User: My target is an ABM domain-containing protein from Ktedonobacterales: MNITKVQYTVRAEYAAQNKANIDRVVSELRALQRTDLQYSVFVQDDGKTFIHLPRFASKEAEEVFSSLESFKTFVSELQASQPEVPPQAVHLSIVASTNDMLS

My starting nanobody is: QVQLVESGGGLVQAGGSLRLSCAASGSTFGLGPMGWYRQAPGKQREVVATSDPGGITDYADSVKGRFTISRDNDKNTVDLQMNNLKPEDTADYYCRATIYFGDAFKLIYWGQGTQVTVSS

The predicted pose of the binder on its target:
Amino acid sequence: MNITKVQYTVRAEYAAQNKANIDRVVSELRALQRTDLQYSVFVQDDGKTFIHLPRFASKEAEEVFSSLESFKTFVSELQASQPEVPPQAVHLSIVASTNDMLS
Amino acid sequence: QVQLVESGGGLVQAGGSLRLSCAASGSTFGLGPMGWYRQAPGKQREVVATSDPGGITDYADSVKGRFTISRDNDKNTVDLQMNNLKPEDTADYYCRATIYFGDAFKLIYWGQGTQVTVSS
Repeated sequence: MNITKVQYTVRAEYAAQNKANIDRVVSELRALQRTDLQYSVFVQDDGKTFIHLPRFASKEAEEVFSSLESFKTFVSELQASQPEVPPQAVHLSIVASTNDMLS
Repeated sequence: QVQLVESGGGLVQAGGSLRLSCAASGSTFGLGPMGWYRQAPGKQREVVATSDPGGITDYADSVKGRFTISRDNDKNTVDLQMNNLKPEDTADYYCRATIYFGDAFKLIYWGQGTQVTVSS
């Protein structure tokens, strides 16, 4: 199973809105009650550099995530905010995990 | 946001031809692969043909040699020329587009679909 790390840096004045939009994405995902995807988002100590770790057990799970209206809104508004550092992906392979989905 | 509008569906006799067209409009920066999918009654949606921005195409085995996908990067359109149509090609046909922001966030958009009916 492959993991994608997505990292970007927003403008400081956009950070609160970015968090609010992420909260809406997480709320929509929780409402789906799926067990075949995980989505974790972190912010660095600067308060404005965000790291997303989406994980999908299948292509179907990824397509569900990529089709969410809240996710489309999050991406559209992030793009319009003109981030200081645009989103960049790093593809990762799992070495080990205690989470069965990640193995 | 992106809107996908399909056109060109209809009723055609077996052996005939149809041309489907899909236009992407709105915020199309980062537009990636576009393609045609189809869903017959009682079946799962399946890929028919895809085209990426660089001109690489791919086809389902069942349509190779009969269908041709073509893409216009200036108009953000993808067309499907369907020749030698068979009754088993009867389905709802859907345009699908992928949008990327950076090389990282991936969004998937679907059109509303256009019906193709091939009578024997």

How does it sit?

Model: All structures and outcomes here are computed, not measured. With each chain numbered sequentially, the binder docks mainly through CDR3. Its Phe101, Ala104, Phe105 and Leu107 cover a largely hydrophobic patch spanning target strands, a helix and a loop. Binder Arg96 and Lys106 form salt bridges with target Glu63 and Glu62, while binder Ile108 hydrogen-bonds backbone to backbone with target Ser66.

User: Which direction does binding move with Phe105Val/Ile108Asn in the binder?

Model: Sharply downward, by prediction, with no reliable pose. Binder Phe105 fills a pocket including target Val6, Tyr8, His52, Phe71 and Phe74, and Ile108 rests against target Glu63 and Ser66. Valine is probably too small for that pocket, though asparagine may contribute. The starting design stays.

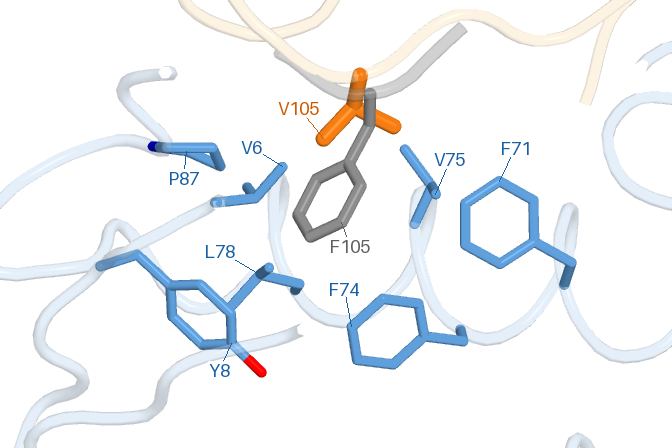
Phe105Val near target Tyr8, Phe71 and Phe74, with the old side chain gray, the new one orange and target residues blue. These views use one predicted model apiece and draw its polar contacts as dashes; the text counts only contacts that most of the models share.

User: Does Phe101Tyr/Lys106Arg make the association less stable?

Model: No, it is predicted to become more stable. Tyr101 keeps the ring against target Val75, Leu78, Gln79 and Pro87, losing Pro83. Arg106 pairs with both target Glu62 and Glu63, where lysine reaches only Glu62, plausibly through its broader charged group. Either substitution could be responsible, and both carry forward.

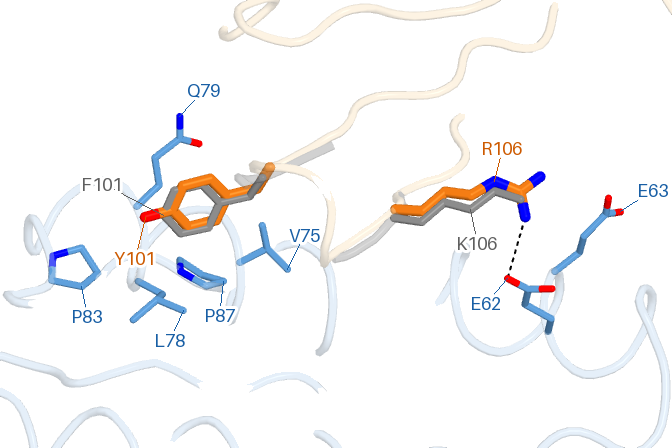
Phe101Tyr/Lys106Arg with target Glu62, Glu63, Val75 and Leu78.

User: Is this binder improved by Arg96Val/Tyr109Phe?

Model: It appears not; predicted binding worsens greatly. Valine cannot keep the salt bridge to target Glu63, Phe109 loses tyrosine's contact with target Lys72, and the pose shifts. Binder Gln1, in the framework, also leaves the target.

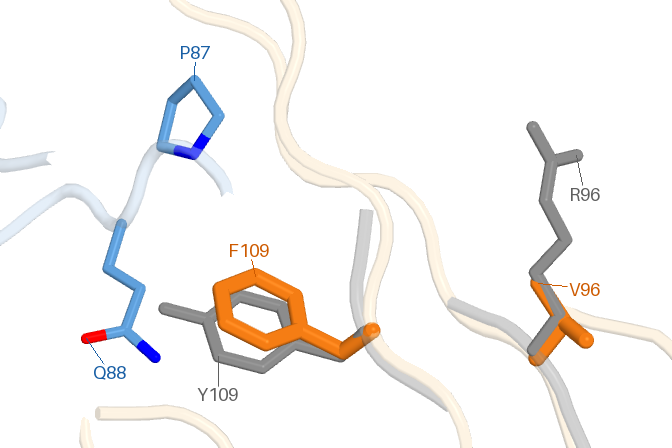
Arg96Val/Tyr109Phe, designs superimposed, with target Pro87 and Gln88.

User: Which way does binding move with Leu107Phe/Ile108Thr?

Model: Far downward in the prediction. The binder docks differently: position 107 leaves target Phe71, Lys72 and Val75 for Gln79 and Pro87, and position 108 loses its backbone bond to target Ser66. The ring may fit leucine's place poorly.

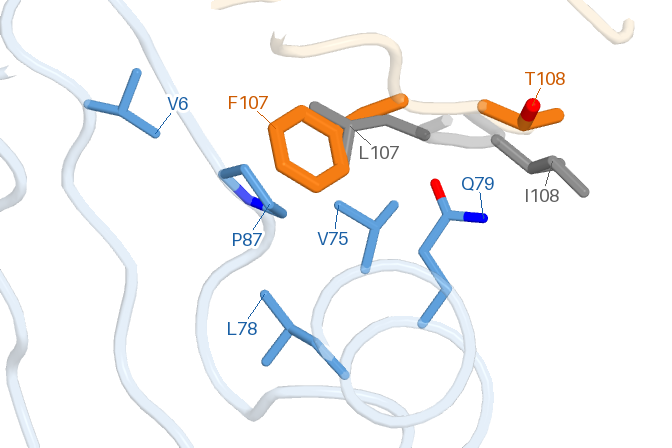
Leu107Phe/Ile108Thr, designs superimposed, with target Gln79 and Pro87.

User: Does Asp103Met/Phe105Leu destabilize the association?

Model: Yes, it is predicted to be much less stable. Leu105 retains target Val6, Val75 and Pro87 but loses Tyr8, His52, Phe71 and Phe74, suggesting that greasiness cannot replace a flat ring. Met103 also gives up aspartate's hydrogen bond to the target's Ala89 backbone.

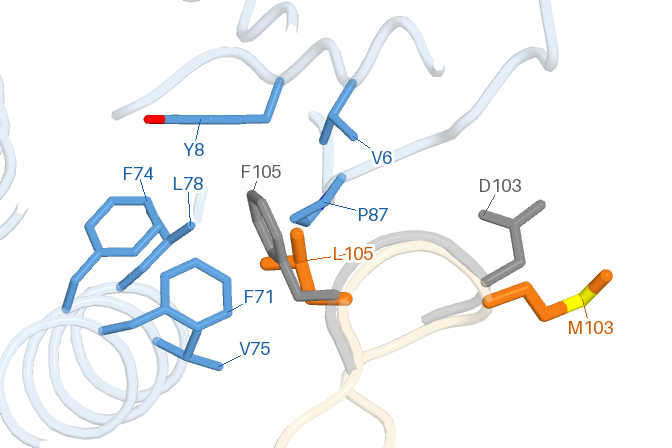
Asp103Met/Phe105Leu with target Tyr8, Phe71 and Phe74.

User: Is the binder improved by Asp103Val/Phe105Val?

Model: It appears not; modelled binding is far worse, and no dependable pose emerges. The valines remove both the side chain that bonds to target Ala89 and the pocket-filling ring.

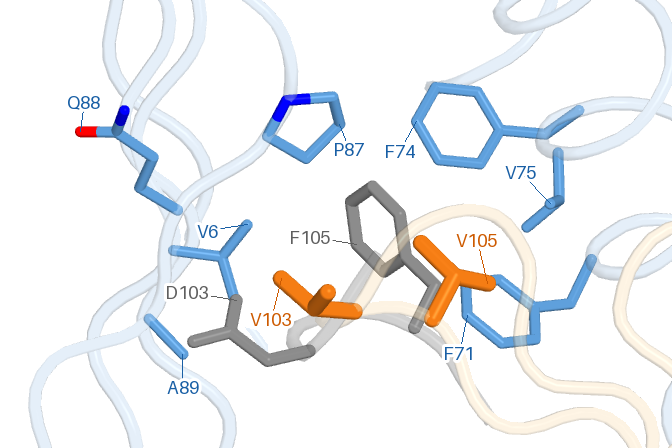
Asp103Val/Phe105Val, designs superimposed, with target Phe71, Phe74 and Ala89.

User: Where does binding go with Pro33Ala/Tyr101Leu?

Model: Downward, by prediction. Leu101 keeps target Val75, Gln79 and Pro87 but misses Leu78, so it may cover too little surface. Binder position 33, in CDR1, has no lasting target contact either way, though losing proline could loosen its loop.

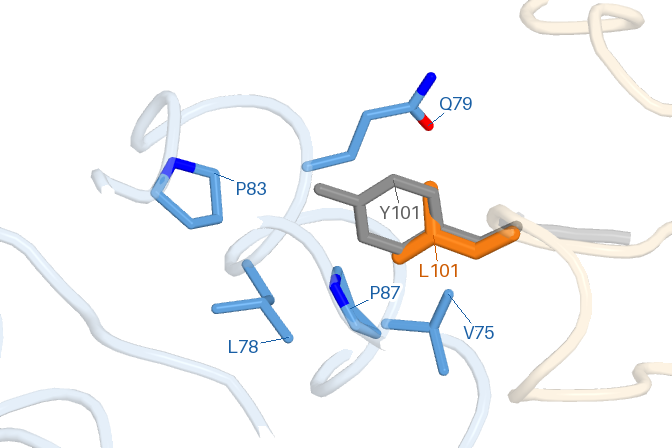
Tyr101Leu with target Val75, Leu78 and Gln79.

User: Does Asp103Ser/Leu107Phe make the association less stable?

Model: Yes, much less in the model. The pose changes: Phe107 trades target Phe71 and Lys72 for Leu78, Gln79 and Pro87, while Ser103 abandons target Ala89. A second redocking with Phe107 casts suspicion on it, without isolating it.

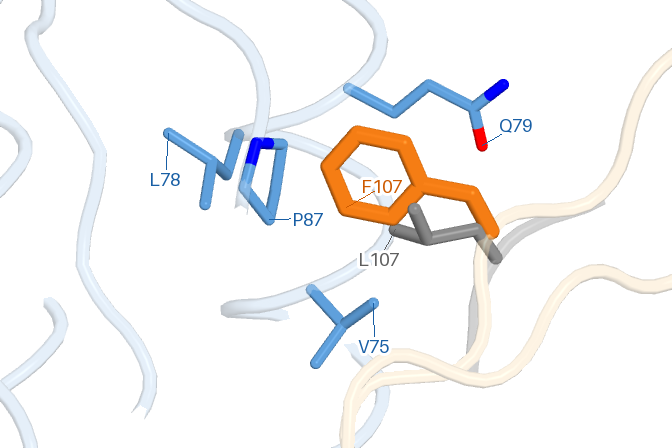
Leu107Phe, designs superimposed, with target Leu78, Gln79 and Pro87.

User: Is the binder improved by Ala104Val/Tyr109Glu?

Model: It appears not; predicted binding worsens. Val104 adds target Gln88 and Ala89 to alanine's Val6 and Pro87, and Glu109 gains a salt bridge with target Lys72. However, binder Gln1 loses its contacts and Tyr101 slips off target Leu78, which may outweigh the gains.

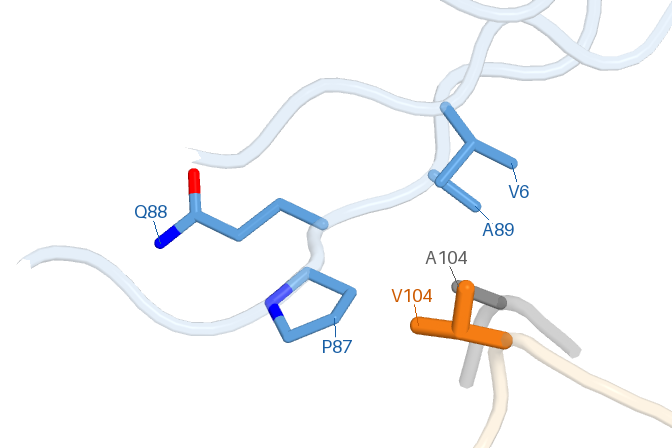
Ala104Val with target Val6, Pro87, Gln88 and Ala89.

User: Which direction does binding move with Tyr101Asp/Ile108Ser?

Model: The prediction points downward. Asp101 keeps only target Val75, and a short, charged side chain seems ill suited to this mostly nonpolar surface. Ser108 preserves the backbone bonds and adds a hydrogen bond to target Ser66, but binder Arg106 loses its own bond there.

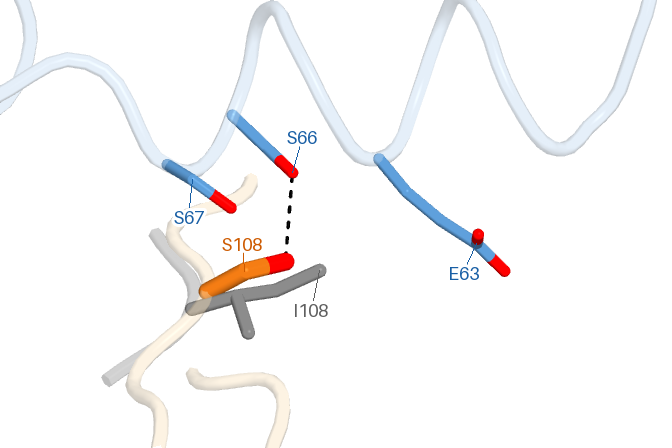
Ile108Ser with target Glu63, Ser66 and Ser67.

User: Does Tyr101Gly/Phe105Ile destabilize the association?

Model: Yes, severely, according to the prediction, which finds no trustworthy pose. Both rings covering target Val75 and Pro87 disappear. Glycine has no side chain to offer, and branched isoleucine probably fills the pocket poorly.

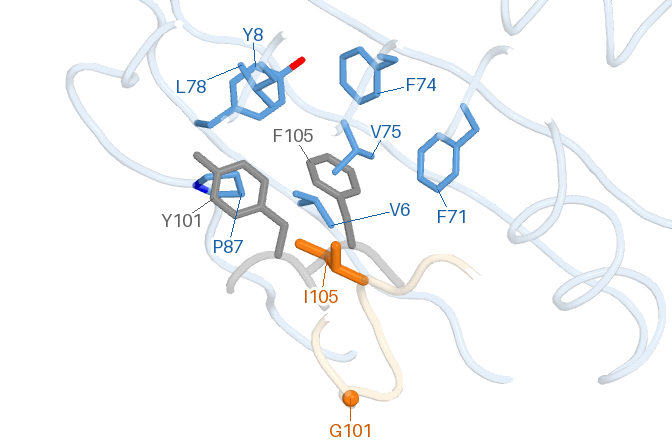
Tyr101Gly/Phe105Ile, designs superimposed, with target Phe71, Val75 and Pro87.

User: Is the binder improved by Ile99Ala/Gly102Lys?

Model: It appears so; predicted binding strengthens. Lys102 lies against target Pro86 and Pro87, presumably through its hydrocarbon stem, where glycine has no steady contact. Position 99 stays off the target. In CDR1, binder Thr28 gains a hydrogen bond to target Gln79 and Phe29 reaches target Val75, perhaps because the smaller alanine lets the loops settle. Neither substitution is isolated; together they give the best design so far.

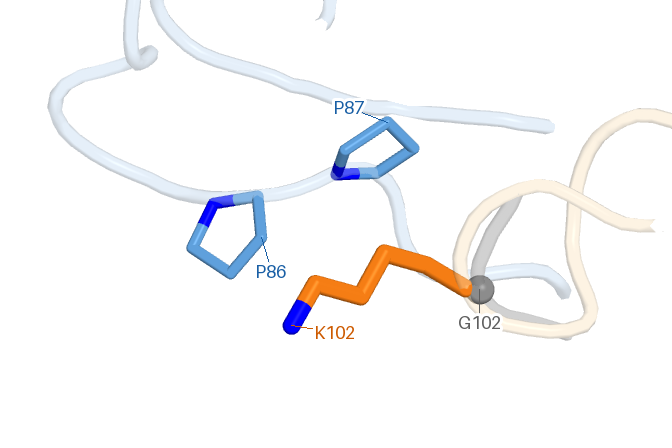
Gly102Lys with target Pro86 and Pro87.

User: Which way does binding move with Tyr101Phe/Arg106Tyr?

Model: Downward, as modelled. Tyr106 rests against target Glu62 and keeps the backbone bond to Ser66, but lacks the charge for arginine's salt bridge. Phe101 loses target Leu78, and binder Phe29 loses part of its footing. Either substitution could be at fault.

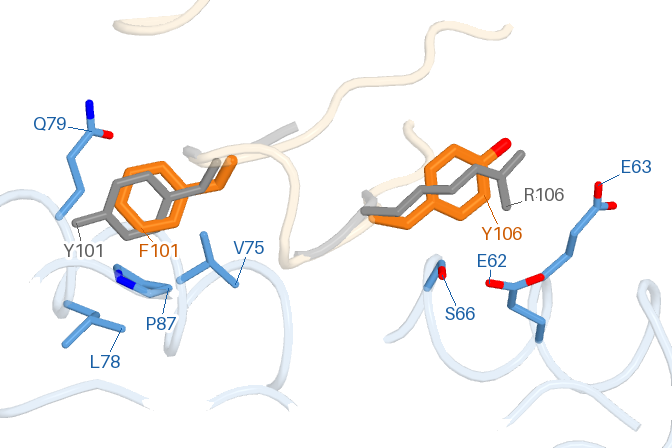
Tyr101Phe/Arg106Tyr with target Glu62, Ser66 and Leu78.

User: Does Phe29Val/Arg96Gln make the association less stable?

Model: Yes, computed stability falls. Val29 loses phenylalanine's contacts with target Val75, Ser76 and Gln79, and neighbouring Thr28 loses its hydrogen bond. Neutral Gln96 drops the salt bridge to target Glu63, as valine does, suggesting that charge matters there.

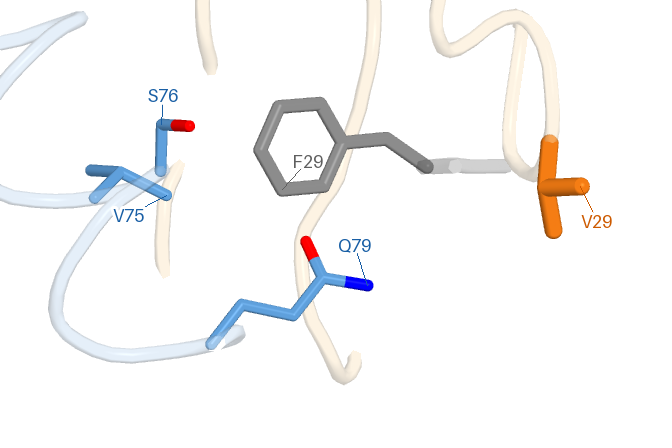
Phe29Val with target Val75, Ser76 and Gln79.

User: Is the binder improved by Tyr101Asp/Asp103Glu?

Model: It appears not; predicted binding is far worse. Asp101 again holds only target Val75, and Glu103, like aspartate in the best design so far, merely grazes target Ala89. Binder Lys102 and Ala104 lose contacts too, so the ring may help seat the loop tip.

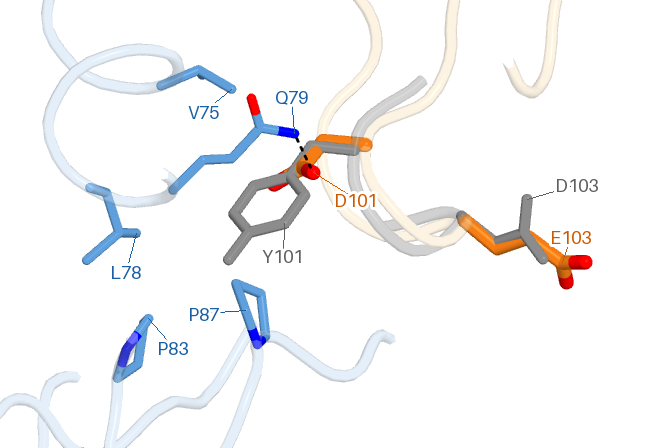
Tyr101Asp/Asp103Glu with target Val75, Leu78 and Pro87.

User: Where does binding go with Leu107Tyr/Ile108Thr?

Model: Downward in the prediction. Tyr107 keeps leucine's partners, so a ring can fit here, and Thr108 adds hydrogen bonds to target Glu63, Ser66 and Ser67. Those may gain little over bonds to water, while binder Thr28 and Phe29 lose contacts. The cause remains uncertain.

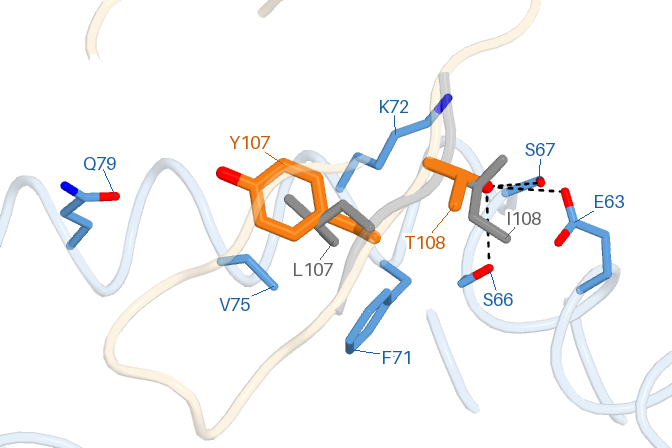
Leu107Tyr/Ile108Thr with target Glu63, Ser66, Phe71 and Lys72.

User: Does Phe105Trp/Tyr109Lys destabilize the association?

Model: Yes, a large loss is predicted, with no credible pose. Tryptophan may be too bulky for phenylalanine's pocket, and Lys109 could repel target Lys72, which tyrosine lies against.

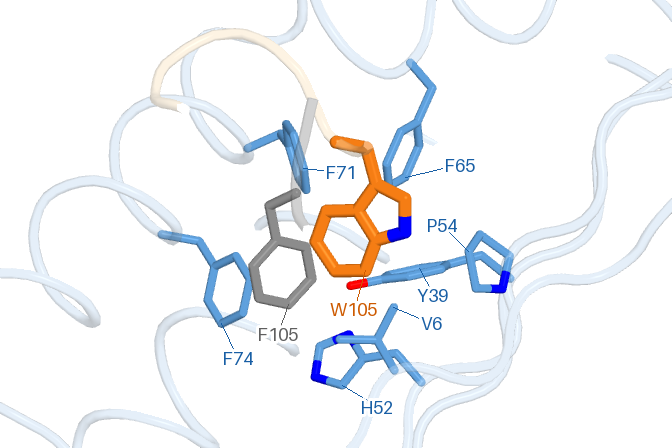
Phe105Trp with target His52, Phe71 and Phe74.

User: Which design is best overall?

Model: The one carrying Ile99Ala/Phe101Tyr/Gly102Lys/Lys106Arg: QVQLVESGGGLVQAGGSLRLSCAASGSTFGLGPMGWYRQAPGKQREVVATSDPGGITDYADSVKGRFTISRDNDKNTVDLQMNNLKPEDTADYYCRATAYYKDAFRLIYWGQGTQVTVSS

It is predicted to bind far better than the start, with moderate confidence in its interface.

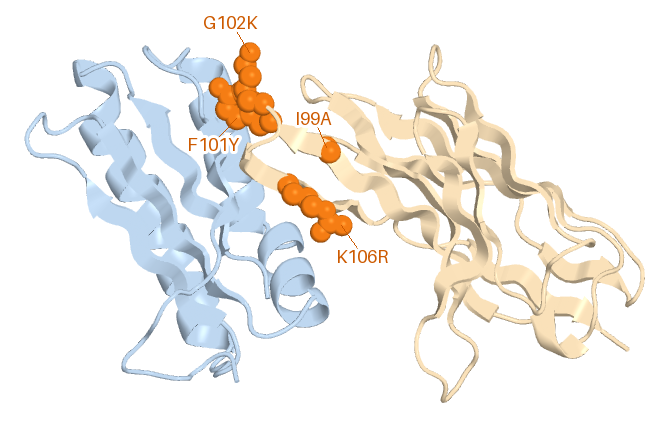
The final complex, target pale blue and binder pale orange, with changed side chains as orange spheres.

User: What does this target want from a binder?

Model: The predictions favor phenylalanine at binder position 105, in the pocket lined by target Tyr8, His52, Phe71 and Phe74. Around it, they favor Tyr101 and Phe29 over the target's Val75 and Gln79, a long side chain such as Lys102 against its prolines, and small residues at 99 and 104. Positive charges at 96 and 106 suit target Glu63 and Glu62. Leu107, Ile108 and Tyr109 hold the stretch around target Ser66 and Lys72.

Every step changes two residues, so individual preferences are inferences. Still, the predictions argue against aliphatic residues or tryptophan at 105, small or acidic ones at 101, neutralizing either arginine, rings at 107, and polar residues at 108, even when they add hydrogen bonds.